Changes to a nanobody designed against acylphosphatase

The target is acylphosphatase from the willistoni subgroup: MGIPDIRQLITLEFEVFGHVQGLNFTKDTRERCTKLGITGWVKNSKQGTIVGKMQGPKEEVEKMVTWISSEGPPGCQIDRCDLRCQSNLNRLDYKDFAIRF

The starting binder is this nanobody, numbered sequentially along its chain: QVQLQESGGGLVQAGGSLRLSCAASGSISNFIILGWYRQAPGKLRELVAAIFSSGSLKYADSVKGRFTISRDNAKNTVYLQMNSLKAEDTAVYYCNAILRGRGRIDHYWGQGTQVTVSS

Structure prediction before any mutation:
Amino acid sequence: MGIPDIRQLITLEFEVFGHVQGLNFTKDTRERCTKLGITGWVKNSKQGTIVGKMQGPKEEVEKMVTWISSEGPPGCQIDRCDLRCQSNLNRLDYKDFAIRF
Amino acid sequence: QVQLQESGGGLVQAGGSLRLSCAASGSISNFIILGWYRQAPGKLRELVAAIFSSGSLKYADSVKGRFTISRDNAKNTVYLQMNSLKAEDTAVYYCNAILRGRGRIDHYWGQGTQVTVSS
């Protein structure tokens, strides 16, 4: 039996600035994170930004960082993406990826 | 802070070539994506070509085989070689850089350079 390939888990919080609300950003984020095995949450903020938290293998979280900061859903215009509270994890704090309100 | 300045646009006959340059005023070594976009009157801005930090390249279908994106790290410059130009390539061309700094990722845009292709 071979040794399992255990990838480093990370956690981070994000905030996406620009014309980013009303464009299915939260729905697309949940779908993509779910497919990549990333857990956490995302929501539309009162300040007009997209905010959330991602936890998962570093490589998969970085794929999401690229998408949320550069592309986003059709029709959005991203000006900036803040990344906060990044650290290594030993275990995930969430069982799925959810949209919050 | 980075500023981007496009150059090399102008008037060219169909079938001709142009080379666009985008000089950056600060380091772009921390880029996630470097790219060229274009916008014709009355149309939405569209991606033309991009270089990802992985080294991967992406082109719009309408320019594949005719346009080539490249960069020169020593000169801190991004290029777009445009060959076999067509009337539908007429647009303002914009340089774009998406840079990752400490704790944030920012988009930078140039002011644009006009390319006009005459028949």

Every structure described here, and every gain, loss or neutral effect, is a computed estimate rather than a measurement.

1. Problem: Binder Arg100, in the CDR3 loop, forms a salt bridge with Glu62 on a target helix. Does R100F reduce the predicted affinity? Solution: Yes, sharply, so the starting design remains the baseline. No reliable bound arrangement emerges, probably because an uncharged ring cannot replace the pairing of opposite charges.

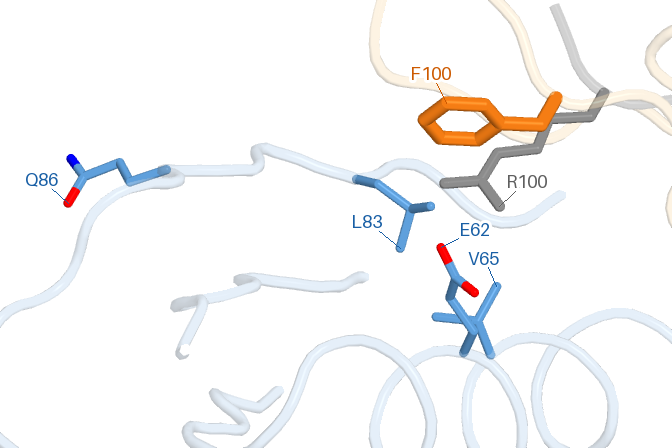
R100F is shown with the old side chain in gray, the new one in orange, and target Glu62, Val65, Leu83 and Gln86 in blue. Throughout, dashed lines are the polar contacts of just the one model drawn; only those that persist from model to model count as bonds in the text.

2. Problem: Binder His107, in CDR3, hydrogen-bonds to the backbone of target Ser69 and Ile78, pairs backbones with Asp79, and rests against Ser70, Ile78 and Asp79. How does H107L affect the bound state? Solution: The modelled complex is greatly destabilised, and the baseline stands. The candidate's placement is uncertain, plausibly because leucine lacks histidine's flat, hydrogen-bonding ring.

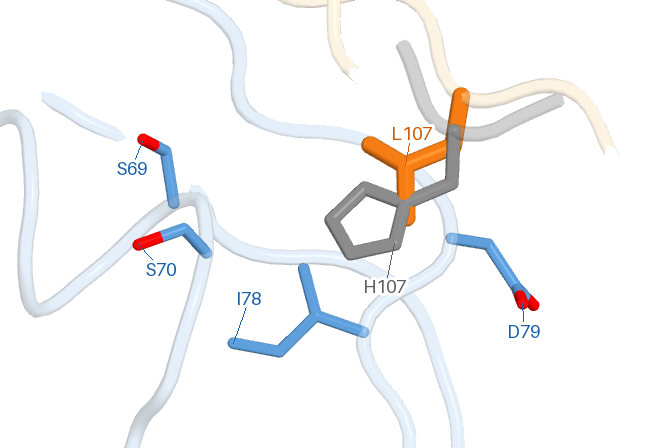
H107L is overlaid on the baseline pose beside target Ser69, Ser70, Ile78 and Asp79.

3. Problem: Binder Ile98, in CDR3, lies against target Ser70. In which direction does I98V push binding? Solution: Predicted binding stays about level, and the change is not kept. Valine only grazes target Ser69 and Ser70, suggesting that isoleucine's extra carbon contributes little.

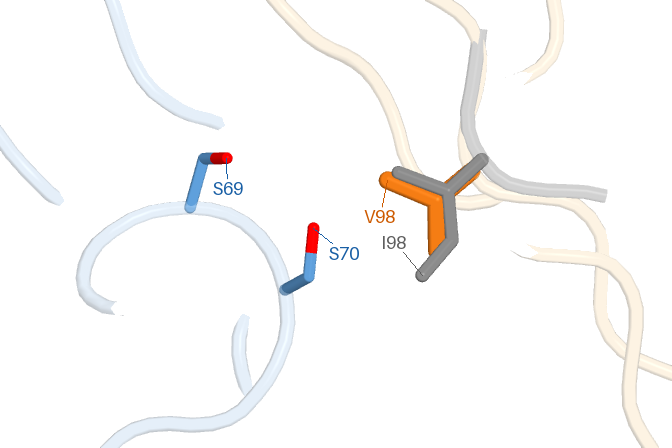
I98V is shown with target Ser69 and Ser70.

4. Problem: Binder Asp106, in CDR3, sits against Arg80 on a target strand. Does D106R reduce affinity? Solution: Yes, computed affinity falls steeply, and the baseline is unchanged. No convincing complex is found. Putting a positive charge in place of a negative one probably repels target Arg80.

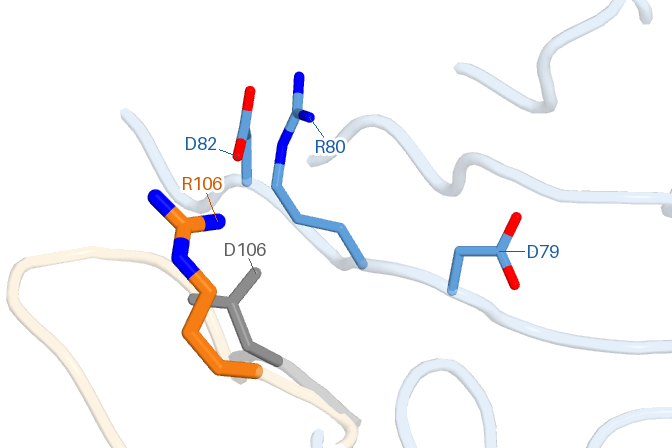
D106R is overlaid on the baseline pose near target Asp79, Arg80 and Asp82.

5. Problem: R100Q puts a polar amide in place of the binder arginine that pairs with target Glu62. How would you characterise its impact on the bound state? Solution: Strong destabilisation is predicted, so Arg100 stays. The candidate cannot be placed reliably. Glutamine can hydrogen-bond but has no charge, so polarity alone appears insufficient.

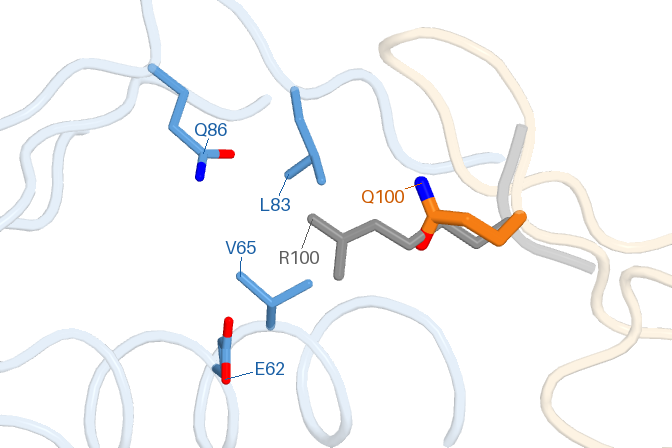
R100Q is shown with target Glu62, Val65, Leu83 and Gln86.

6. Problem: R100S gives the binder a short hydroxyl side chain at the same position opposite target Glu62. Which way does binding move? Solution: Far downward in the prediction, and the baseline holds. No dependable pose results, and serine seems to lack both the reach and the charge required.

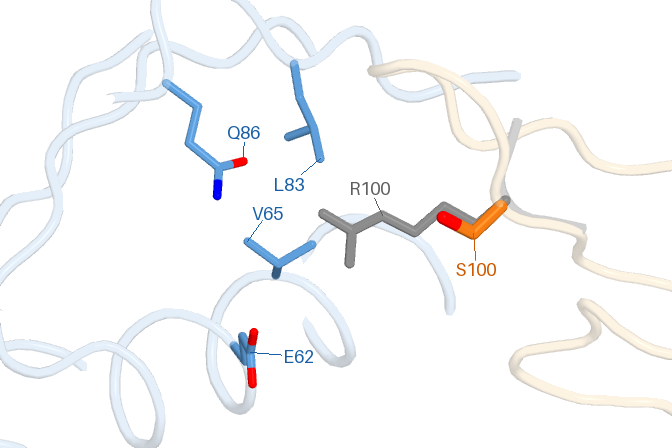
R100S appears beside target Glu62, Val65, Leu83 and Gln86.

7. Problem: Binder Ile105, in CDR3, presses on target Ser69 while its backbone hydrogen-bonds to that of target Cys81. Does I105R reduce affinity? Solution: Yes, predicted affinity drops heavily, and the change is discarded. The bound arrangement is unresolved. A long, charged side chain probably fits poorly where the target's helix and strand meet.

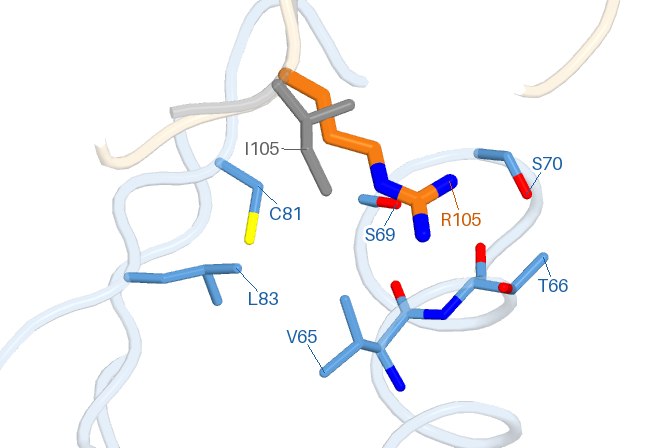
I105R is overlaid on the baseline pose among target Val65, Thr66, Ser69, Cys81 and Leu83.

8. Problem: I105S makes the binder residue touching target Ser69 and Cys81 small and polar. What happens to the bound state? Solution: It is severely destabilised in the model, leaving the baseline as it was. No clear pose emerges. Serine could still make the backbone bond, so lost nonpolar packing is the likelier cause.

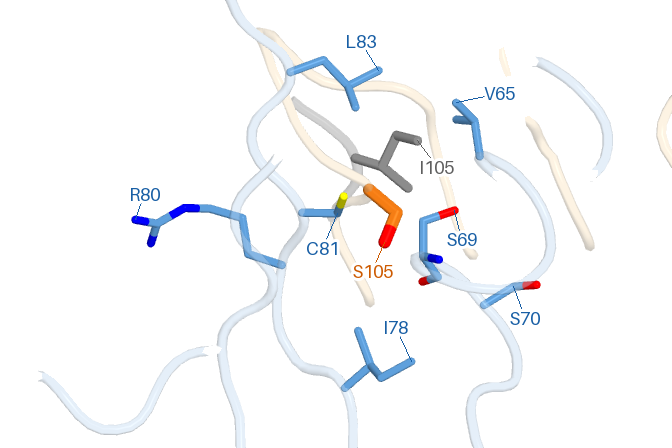
I105S is overlaid on the baseline pose near target Val65, Ser69, Ile78, Cys81 and Leu83.

9. Problem: I105M swaps the binder's isoleucine against target Ser69 for a flexible, nonpolar chain. In which direction does it push binding? Solution: Predicted binding goes steeply down, and the baseline remains. The candidate finds no trustworthy placement. Hydrophobicity is apparently not enough, as methionine is longer and lacks isoleucine's branch near the backbone.

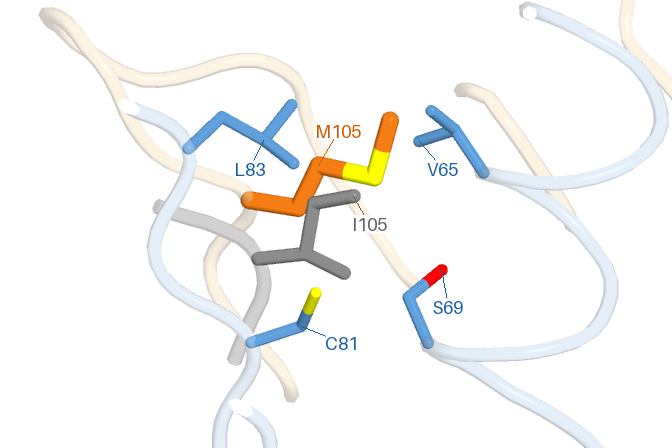
I105M is shown with target Val65, Ser69, Cys81 and Leu83.

10. Problem: Binder Arg104, in CDR3, lies against target Arg80 despite their like charges. Does R104K reduce affinity? Solution: Yes, the computed loss is large, so Arg104 is retained. The complex becomes uncertain. Arginines can stack their flat guanidinium groups, and lysine may keep the repulsion while losing that packing.

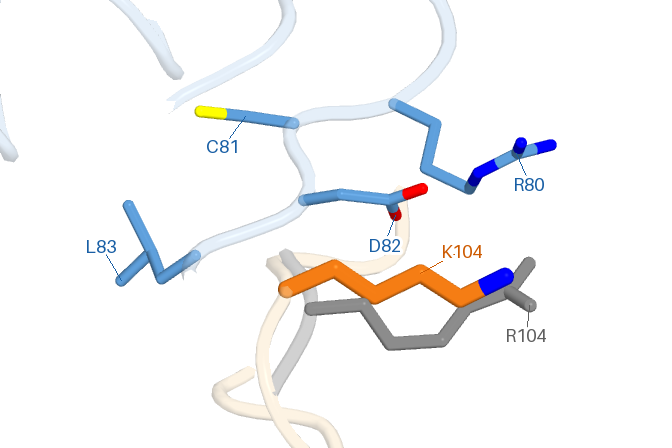
R104K is overlaid on the baseline pose beside target Arg80, Cys81, Asp82 and Leu83.

11. Problem: I105V removes a carbon from the binder residue that meets target Ser69 and Cys81. How would you characterise its impact on the bound state? Solution: The modelled complex is stabilised, and this candidate becomes the baseline. Valine keeps the Ser69 packing and the Cys81 backbone bond, so the contacts do not explain the gain. Perhaps the same branching fits more comfortably with less bulk.

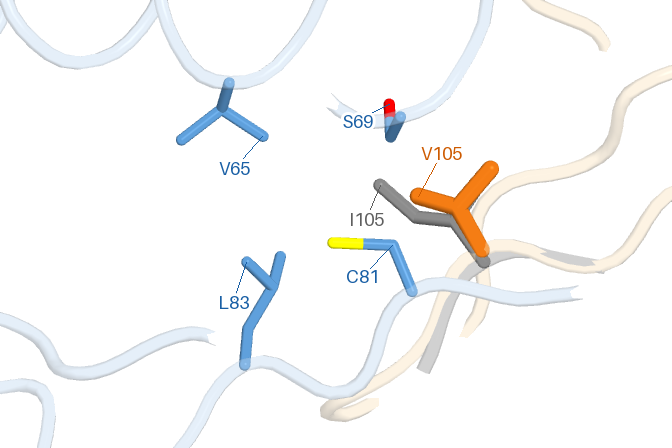
I105V is shown with target Val65, Ser69, Cys81 and Leu83.

12. Problem: Binder Ile98 touches target Ser70, and binder Arg104 touches target Arg80. Which way do I98R and R104Q together push binding? Solution: Sharply downward by the prediction, and neither is kept. No credible pose is obtained. Crowding near Ser70 or lost packing against Arg80 could be responsible, but the effects cannot be separated.

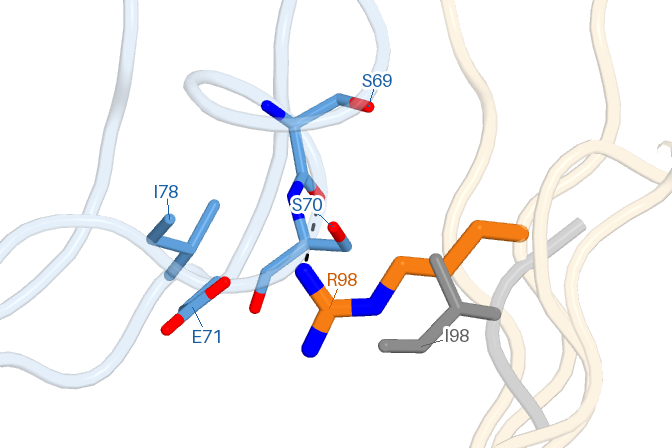
I98R is shown with target Ser69, Ser70, Glu71 and Ile78.

13. Problem: In the binder's CDR3, Ile98 rests on target Ser70, while Arg102 has no lasting target contact. Do I98A and R102P together reduce affinity? Solution: No, they raise predicted affinity, and both join I105V in the baseline. Ala98 still meets Ser70, and Pro102 makes no persistent contact. Binder Ile32 and Phe52 now reach target Thr66, and binder Leu44 reaches target Gly75. Alanine may let the nanobody settle closer, or proline may stiffen the loop, but neither can be credited alone.

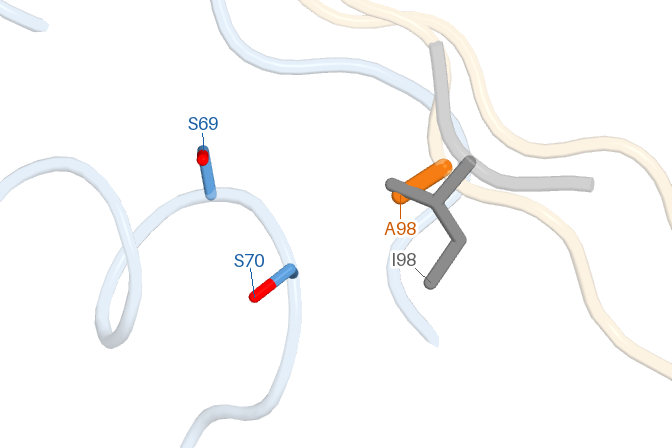
I98A is shown with target Ser69 and Ser70.

14. Problem: Binder Phe52, in CDR2, leans on target Thr66, and binder Arg104 on target Arg80. How do F52V and R104D together affect the bound state? Solution: The computed complex is greatly destabilised, and the baseline stands. The candidate has no well-defined placement. Although aspartate could attract Arg80, shortening either side chain may cost more in packing.

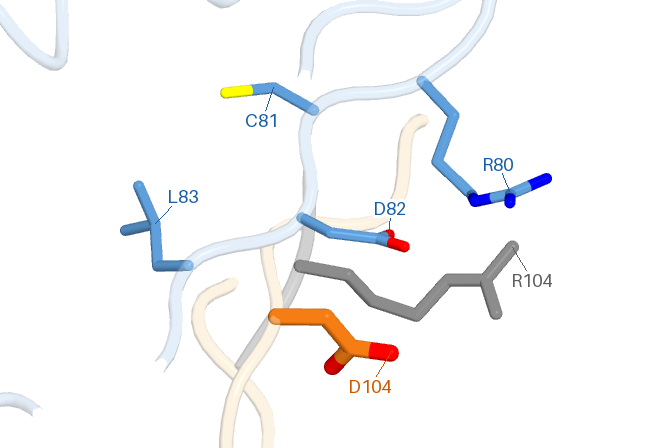
R104D is shown with target Arg80, Cys81, Asp82 and Leu83.

15. Problem: Binder Val105 touches target Ser69 and pairs backbones with Cys81. In which direction does V105A push binding? Solution: Predicted binding falls a long way, so valine stays. Alanine preserves the backbone bond but loses the Ser69 contact. Binder Phe52 also leaves target Thr66, and binder Trp109 loses a hydrogen bond to the backbone of target Ile78. A methyl group seems too small to seat the loop, with effects that spread across the interface.

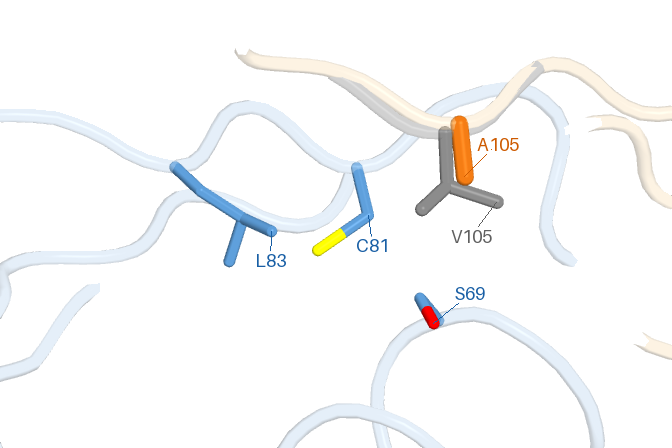
V105A is shown with target Ser69, Cys81 and Leu83.

16. Problem: Binder Ile33, in CDR1, sits against target Ser70. Does I33M reduce affinity? Solution: No, computed affinity rises, and I33M enters the baseline. Methionine touches both Ser70 and Glu71 on the target. Binder Ile32 shifts from target Thr66 to Ser69, while binder Trp109 gives up its bond to the target's Ile78 backbone. Methionine's longer reach along the helix plausibly outweighs that loss.

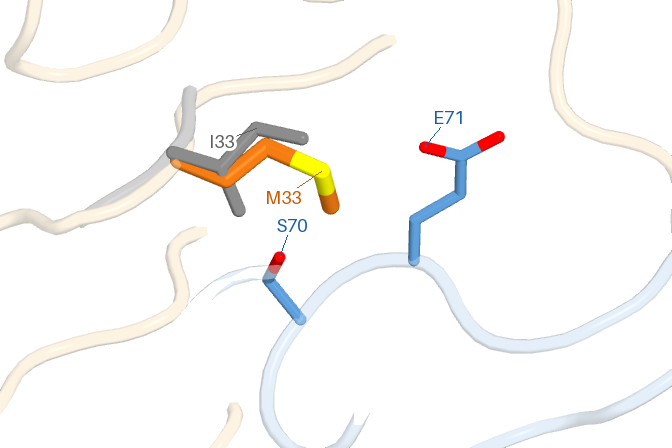
I33M is shown with target Ser70 and Glu71.

17. Problem: Binder Arg100 pairs with target Glu62, while binder Asp106 now only brushes target Asp79 and Arg80. What do R100P and D106F together do to the bound state? Solution: They strongly destabilise the modelled complex, and neither is carried forward. Pro100 has no stable target contact, while Phe106 lies against Arg80. The binder gains hydrogen bonds from Arg45 and Trp109 to the backbone of target Gly75 and Ile78, respectively, and a salt bridge from Arg104 to target Asp82. However, binder Ile32 leaves target Ser69 and Ser70, and binder Met33 leaves target Glu71. A loosened hold on the helix, including Glu62, is the likely cause, though either change may contribute.

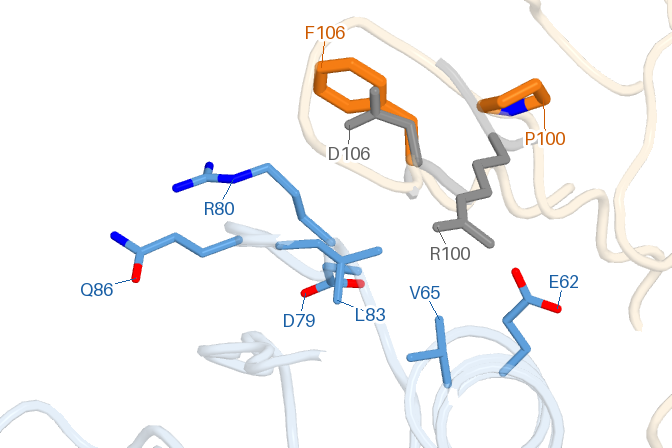
R100P and D106F are shown with target Glu62, Val65, Asp79, Arg80, Leu83 and Gln86.

18. Problem: Binder His107 spans target Ser69, Ser70, Ile78 and Asp79 through packing and hydrogen bonds. Which way does H107W push binding? Solution: Far downward in the prediction, so histidine remains. No reliable complex is found. Tryptophan can donate a hydrogen bond, but its larger ring probably cannot reproduce histidine's fit between helix and strand.

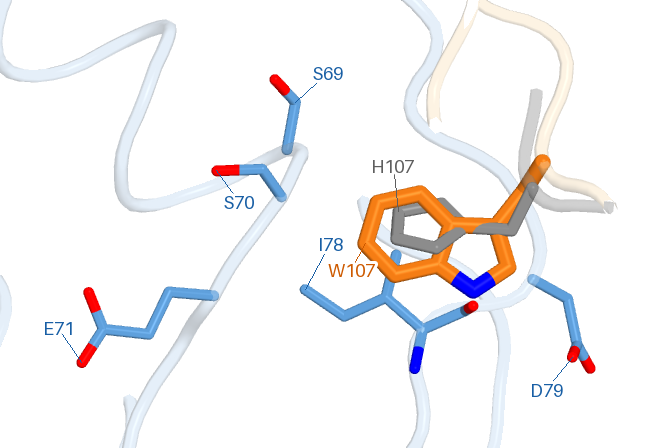
H107W is overlaid on the baseline pose beside target Ser69, Ser70, Glu71, Ile78 and Asp79.

The best design carries I33M, I98A, R102P and I105V, and is predicted to bind far better than the start, with a confidently modelled interface: QVQLQESGGGLVQAGGSLRLSCAASGSISNFIMLGWYRQAPGKLRELVAAIFSSGSLKYADSVKGRFTISRDNAKNTVYLQMNSLKAEDTAVYYCNAALRGPGRVDHYWGQGTQVTVSS

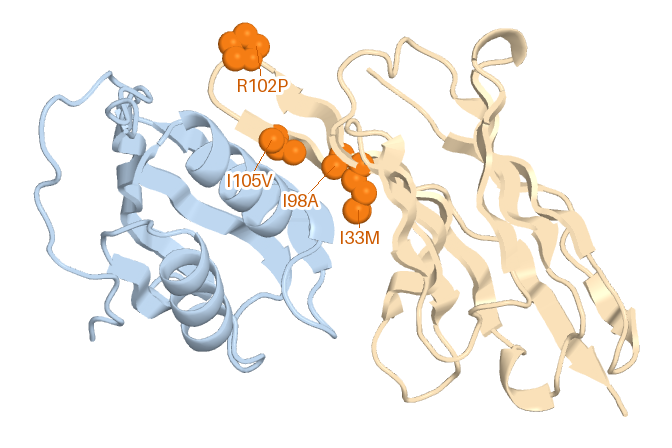
The final complex is shown with the target in pale blue, the binder in pale orange, and side chains that differ from the start as orange spheres.

The predictions favor a binder whose CDR3 runs along the target's strand while gripping the neighbouring helix. Binder Gly103, Val105 and His107 pair backbones with target Leu83, Cys81 and Asp79, respectively. Binder position 105 does best with a compact, branched, nonpolar side chain, valine ahead of isoleucine. Position 107 favors histidine's small polar ring, position 100 a long positive arginine reaching target Glu62, and position 104 an arginine lying against target Arg80.

Around this core, the models favor close packing on the helix: binder Ile32, Met33 and Ala98 around target Ser70, binder Phe52 on target Thr66, and binder Met33, Leu47 and Lys58 on target Glu71, with the lysine adding a salt bridge. Binder Leu44 and Trp109 supply framework contacts to target Gly75 and Gln77. Binder Ala98 and Pro102 are supported only as a pair.

The predictions argue against removing the binder's charge at position 100, placing a positive charge at 106, or putting a hydrophobic replacement at 107. They also disfavor long, polar or very small side chains at 105, and even the conservative swap to lysine at 104.